The target is a polymerase nucleotidyl transferase domain-containing protein from the Bacteroidota/Chlorobiota group, possibly a single domain of it. The binding site spans a helix, a neighboring strand and nearby loops, and mixes hydrophobic side chains with acidic ones.

Target sequence: MTDKLNILKDLKYHLQRHYNNTIKDIILFGSQASNTAKSDSDFDILIVLEKDYNRNDENIILDLCYDINLKYNIVINVHFISKTEINSLRGRQPLYTNALSNGIYA

Starting minibinder, 77 residues: SSNLSRQFLRALERAAREVGPPHGPRIQELAQKFLRGEATNEELDEVLDIFSRYVSPDDPEFKLFRRLVRLIKRRRQ

The binder presents helices 1 and 4 to this site. Each candidate makes one or more replacements in the current lead, the best binder so far, and is compared with it. All structures and effects on binding described here are computed predictions, not measurements.

## Candidate 1: Ser1 to Pro, Asn3 to Thr, Glu61 to Arg

Ser1 hydrogen-bonds to target Asn77, and Asn3 to the backbone of target Val78. Glu61, in helix 4, bonds to target Tyr66 and touches Leu70. Together the replacements are predicted to stabilize the complex, and this becomes the current lead.

Thr3 keeps the backbone bond, takes over the bond to target Asn77 and packs against Val78. Pro1 grazes target Arg55, while Arg61 retains only the Leu70 contact. Threonine's pairing of a hydroxyl with a methyl plausibly suits the strand, though its contribution is not isolated.

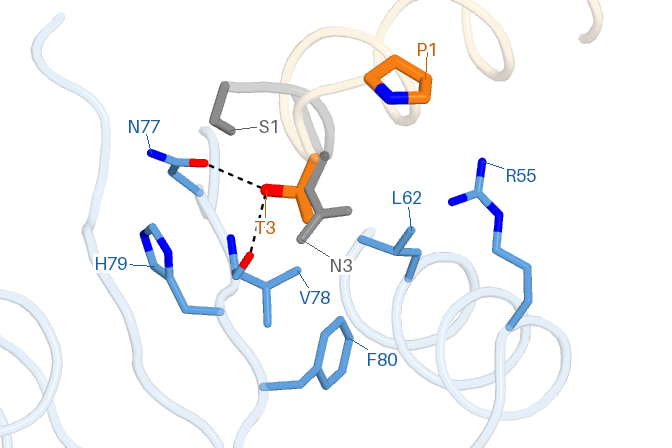
Asn3 to Thr and Ser1 to Pro near target Arg55, Asn77 and Val78, with old side chains gray, new ones orange and target residues blue. Here and below, any dashes link polar atoms that lie close in one sampled model; the text counts only contacts that most of the models share.

## Candidate 2: Leu4 to Ala, Arg6 to Lys, Leu68 to Asn

Leu4 lightly touches target Val75 and Asn77, and Leu68 rests on that valine. Arg6 salt-bridges to target Glu58, hydrogen-bonds to Asn59 and lies against Arg55 and Leu62. The candidate is expected to be a weaker binder and is dropped.

Lys6 holds no lasting contact, and Asn68 scarcely reaches target Val75. Positive charge alone may not substitute for arginine's broad hydrogen-bonding group, although losing two leucines could also matter.

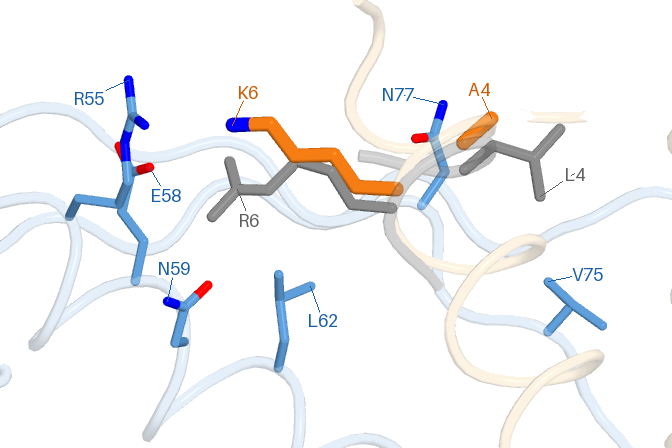
Arg6 to Lys and Leu4 to Ala, with target Glu58, Asn59, Val75 and Asn77.

## Candidate 3: Leu64 to Ile

Leu64, in helix 4, sits against target Tyr66, Asn69 and Leu70. Its replacement is predicted to stabilize the complex and is carried forward.

Ile64 keeps those partners and adds target Asn73 and Ile74. Elsewhere, binder Thr3 gains packing with target Leu62 and Phe80, and binder Pro60 with target Leu70. The two side chains are the same size, so the benefit probably comes from shape, with isoleucine branching closer to the backbone.

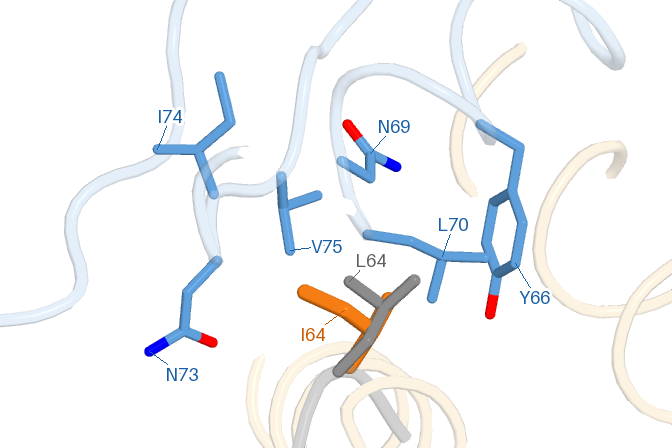
Leu64 to Ile among target Tyr66, Asn69, Leu70, Asn73 and Ile74.

## Candidate 4: Gln7 to Tyr

Gln7, in helix 1, hydrogen-bonds to target Asn69 and the backbone of Ile76. Tyrosine is predicted to destabilize the complex greatly, so glutamine stays.

Tyr7 touches target Leu62, Tyr66 and Val75 and bonds to Asn69 and the Tyr66 backbone, but the bond to the strand disappears. Binder Thr3 loses packing and binder Arg75 its salt bridge, suggesting that the ring makes room for itself at the wider interface's expense.

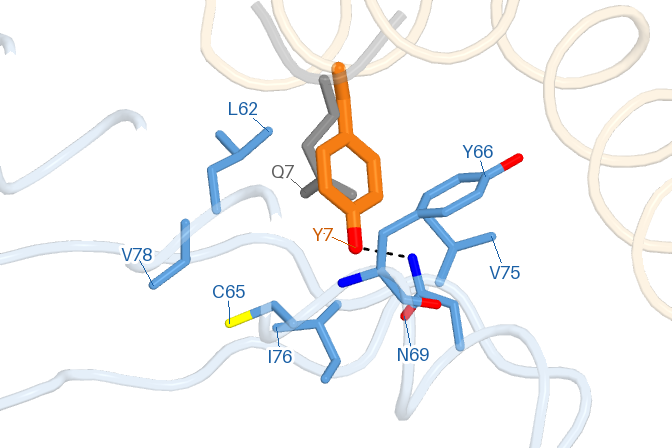
Gln7 to Tyr beside target Leu62, Tyr66, Asn69 and Ile76.

## Candidate 5: Leu4 to Lys

Leu4, in helix 1, only brushes target Val75 and Asn77. This candidate is expected to be a much weaker binder and is set aside.

Lys4 gains a salt bridge to target Asp42, yet neighboring Thr3 stops packing against target Leu62, Val78 and Phe80. Leucine may help seat the start of helix 1 in a way that a new ion pair cannot replace.

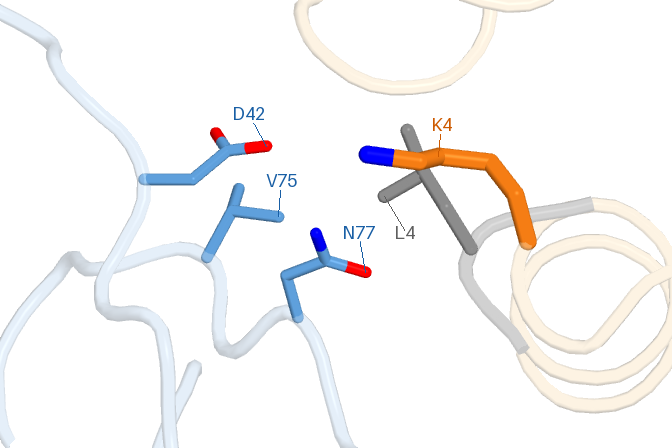
Leu4 to Lys near target Asp42, Val75 and Asn77.

## Candidate 6: Arg14 to Lys, Gln32 to Glu, Ile64 to Leu

Arg14, in helix 1, pairs with target Asp63 and leans on Tyr66. Gln32, in helix 2, has no steady partner, while Ile64 spans the target's helix and adjoining loop. The combination is predicted to destabilize the complex severely and is not kept.

Lys14 loses the salt bridge, Leu64 gives up target Asn73 and Ile74, and Glu32 remains unengaged. Undoing candidate 3 probably explains part of the loss, and the missing bridge may add to it.

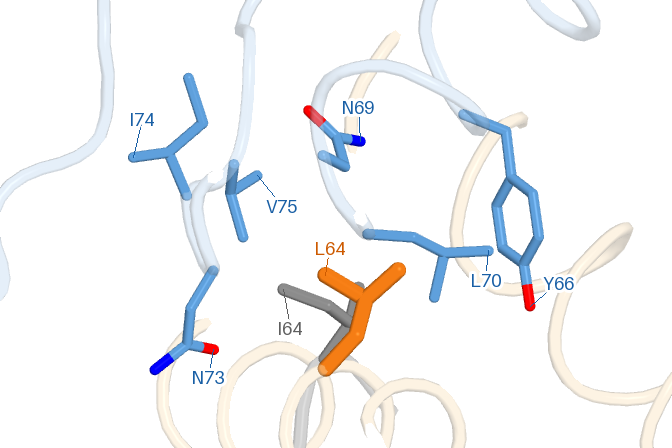
Ile64 to Leu, with target Tyr66, Leu70, Asn73 and Ile74.

## Candidate 7: Thr3 to Val, Gln7 to Ile, Arg75 to Glu

Thr3 and Gln7 both hydrogen-bond to the target strand's backbone, and Arg75, in helix 4, pairs with target Asp42. A weaker binder is expected, and the current lead stands.

Val3 touches target Asn77 and Ile7 touches target Tyr66, but neither side chain can hydrogen-bond. Glu75, now sharing its former partner's charge, makes no stable contact. Any of these lost polar interactions could be responsible.

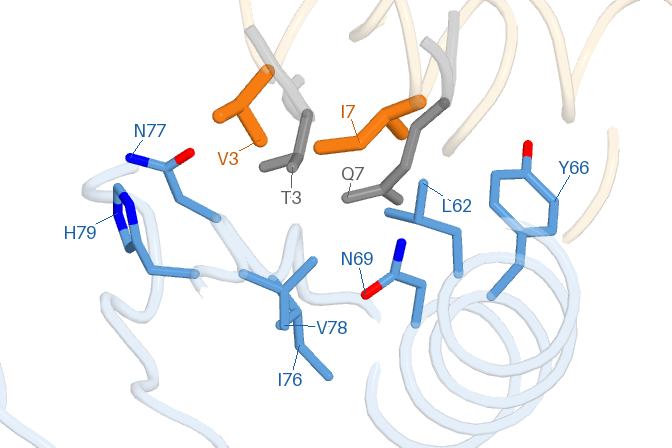
Gln7 to Ile and Thr3 to Val near target Tyr66, Ile76, Asn77 and Val78.

## Candidate 8: Arg67 to Met

Arg67, in helix 4, salt-bridges to target Asp40 and bonds to the backbone of Asn73. Predicted stability is about unchanged, so the current lead remains.

Met67 lies against target Asn73, Ile74 and Val75. Nonpolar packing seems to compensate for the polar contacts it gives up.

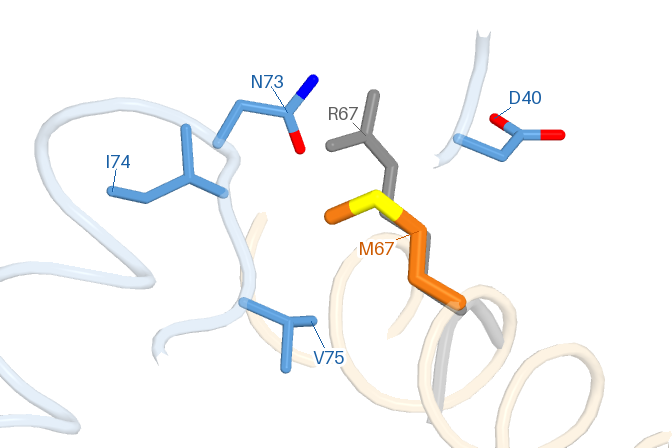
Arg67 to Met beside target Asp40, Asn73, Ile74 and Val75.

## Candidate 9: Arg10 to Gln, Lys63 to Arg, Arg67 to Lys

Arg10, in helix 1, pairs with target Asp63. Lys63 grazes target Asn73, and Arg67 links target Asp40 and Asn73. The candidate is expected to bind about as well as the current lead and is not adopted.

Gln10 loses the salt bridge, Arg63 stays peripheral, and Lys67 keeps its bridge while touching target Asn73 and Val75. Binder Arg14 also pairs with target Asp63, which may cushion the loss.

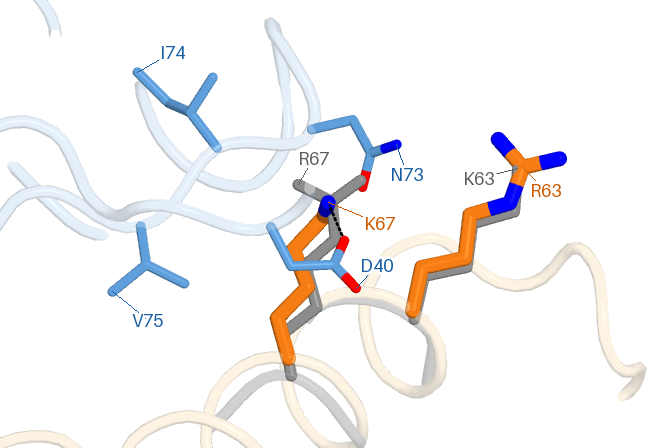
Arg67 to Lys and Lys63 to Arg, with target Asp40, Asn73 and Val75.

## Candidate 10: Ala11 to Val

Ala11, in helix 1, just reaches target Tyr66. Valine is predicted to leave stability much the same and is not retained.

Val11 packs against that tyrosine, but binder Leu68 loses its own contact with the ring. One contact may simply be traded for another.

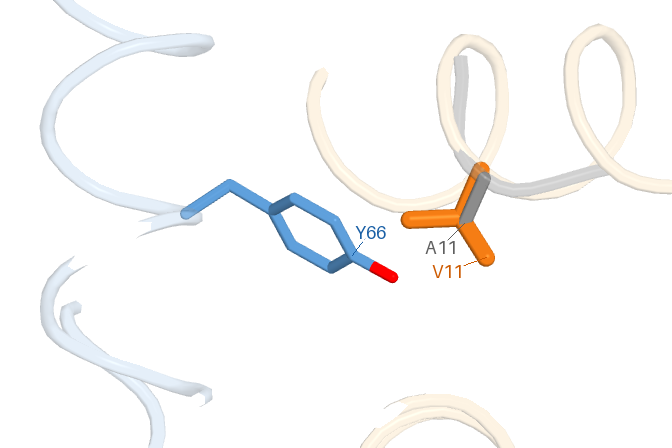
Ala11 to Val next to target Tyr66.

## Candidate 11: Ile64 to Ala

Ile64 contacts target Tyr66, Asn69, Leu70, Asn73 and Ile74. Alanine is predicted to destabilize the complex, so isoleucine stays.

Ala64 reaches only target Asn69 and Leu70. A lone methyl group is probably too small to cover this patch, consistent with the role of shape in candidate 3.

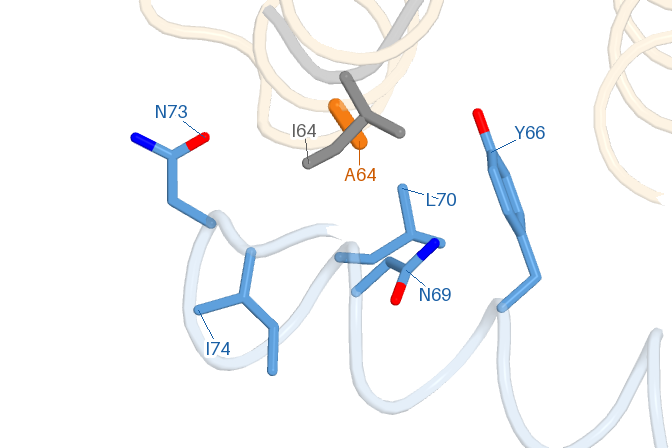
Ile64 to Ala among target Tyr66, Asn69, Leu70 and Ile74.

## Candidate 12: Arg70 to Gln

Arg70, in helix 4, forms a salt bridge with target Asp40. Expected binding hardly changes, and the current lead is kept.

Gln70 only skims the aspartate. The bridge may be dispensable because binder Arg67 still engages the same charge, and ion pairs exposed to water often contribute little.

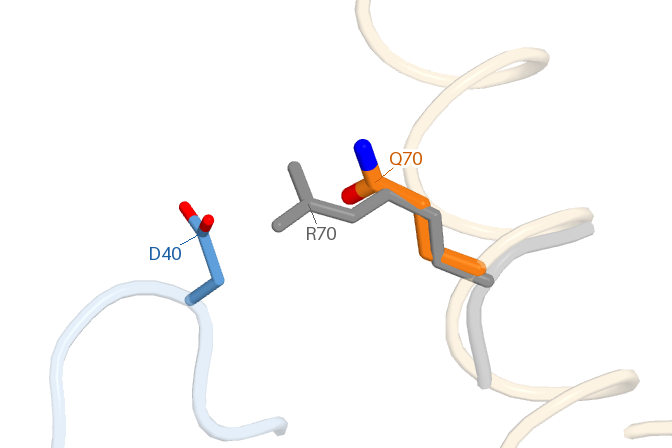
Arg70 to Gln opposite target Asp40.

## Candidate 13: Leu4 to His

Leu4 makes glancing contact with target Val75 and Asn77. Histidine is predicted to destabilize the complex greatly and is discarded.

His4 hydrogen-bonds to target Asp42, while binder Thr3 loses target Leu62 and Phe80. As with lysine, a polar group reaching toward the aspartate may unseat helix 1. A residue can matter even when its direct contacts are slight.

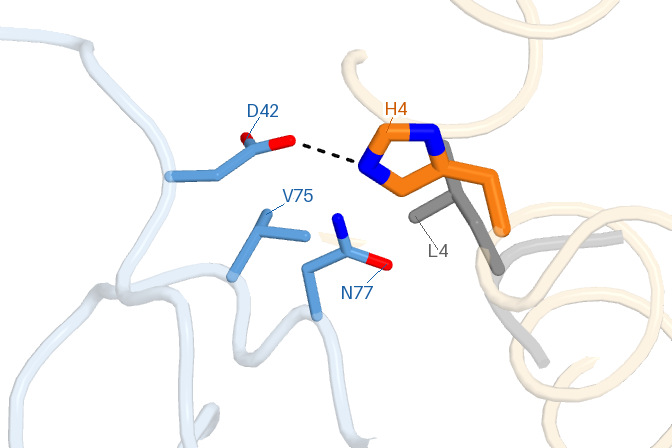
Leu4 to His near target Asp42, Val75 and Asn77.

## Candidate 14: Arg6 to Gln, Arg10 to Lys, Leu71 to Tyr

Arg6 engages target Arg55, Glu58, Asn59 and Leu62, and Arg10 pairs with target Asp63. Leu71, in helix 4, rests on target Val75. The result is expected to be a far weaker binder and goes no further.

Gln6 retains only target Leu62, whereas Lys10 preserves its bridge and Tyr71 adds bonds to the backbones of target Asp40 and Asp42. Loss of the Arg6 network is a likely cause, echoing candidate 2, but neither candidate tests it alone.

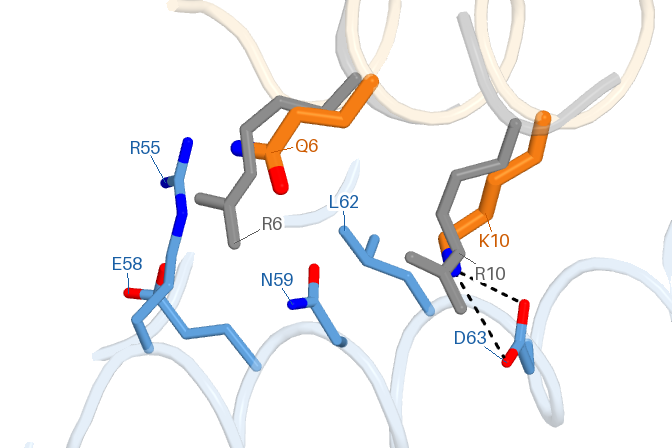
Arg6 to Gln and Arg10 to Lys, with target Glu58, Asn59, Leu62 and Asp63.

## Candidate 15: Arg67 to Leu

Arg67 links target Asp40 with the backbone of Asn73. Leucine is predicted to have little effect on stability, and the current lead holds.

Leu67 packs against target Asp40 and Val75. This position apparently accepts either a positive charge or a sizeable nonpolar side chain.

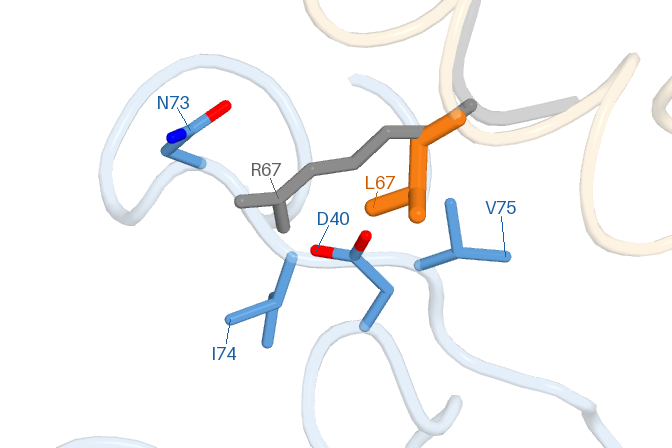
Arg67 to Leu beside target Asp40, Asn73 and Val75.

## Candidate 16: Arg17 to Glu, Leu35 to Arg, Arg67 to Met

Arg17, in helix 1, and Leu35, in helix 2, have no persistent target contacts, while Arg67 engages target Asp40 and Asn73. The combination is predicted to stabilize the complex and becomes the current lead.

Met67 packs against target Ile74 and Val75, and Glu17 and Arg35 stay off the interface. Methionine alone is neutral in candidate 8, so the gain presumably involves one or both of the other replacements. The contacts do not explain how.

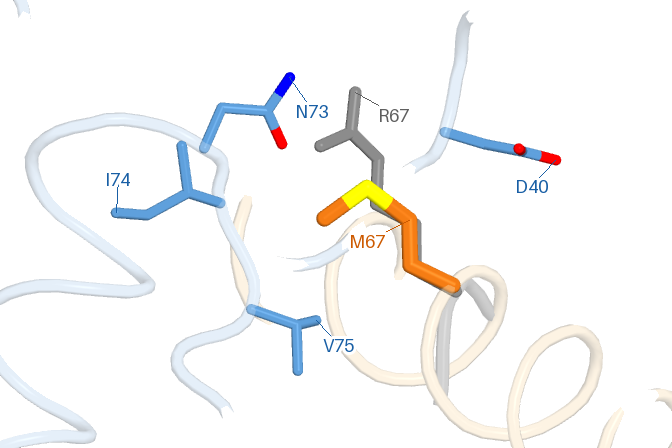
Arg67 to Met, with target Asp40, Ile74 and Val75.

## The final design and what the target favors

Candidate 16 is the best overall and is expected to be a much stronger binder than the starting design. It carries Pro1, Thr3, Glu17, Arg35, Arg61, Ile64 and Met67.

Final sequence: PSTLSRQFLRALERAAEEVGPPHGPRIQELAQKFRRGEATNEELDEVLDIFSRYVSPDDPRFKIFRMLVRLIKRRRQ

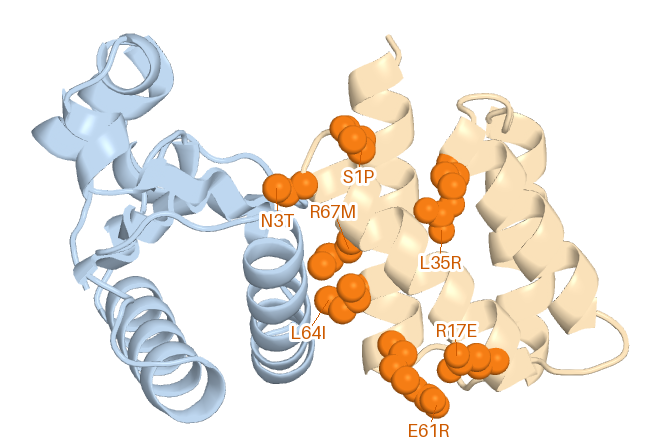
The final complex, with the target pale blue, the binder pale orange and side chains that differ from the start as orange spheres.

On binder helix 1, the predictions favor side chains that hydrogen-bond to the target strand's backbone: a compact Thr3 for target Val78, and Gln7 for target Ile76. They also favor leucine at position 4, with Arg6 facing target Glu58 and Arg14 facing target Asp63. The evidence for positions 3, 6 and 14 comes only from combined replacements.

On helix 4, they favor isoleucine at position 64 over leucine or alanine. Every lead keeps Leu68 and Leu71 against target Val75, and the final one retains Arg75 opposite target Asp42. Binder positions 10, 11, 67 and 70 appear more tolerant.

The predictions argue against lysine or histidine at position 4, a bulky tyrosine at 7, and combinations that strip away the polar contacts of positions 3, 6, 7 or 14. A new salt bridge or hydrogen bond appears to be a poor trade when it disturbs the packing of helix 1.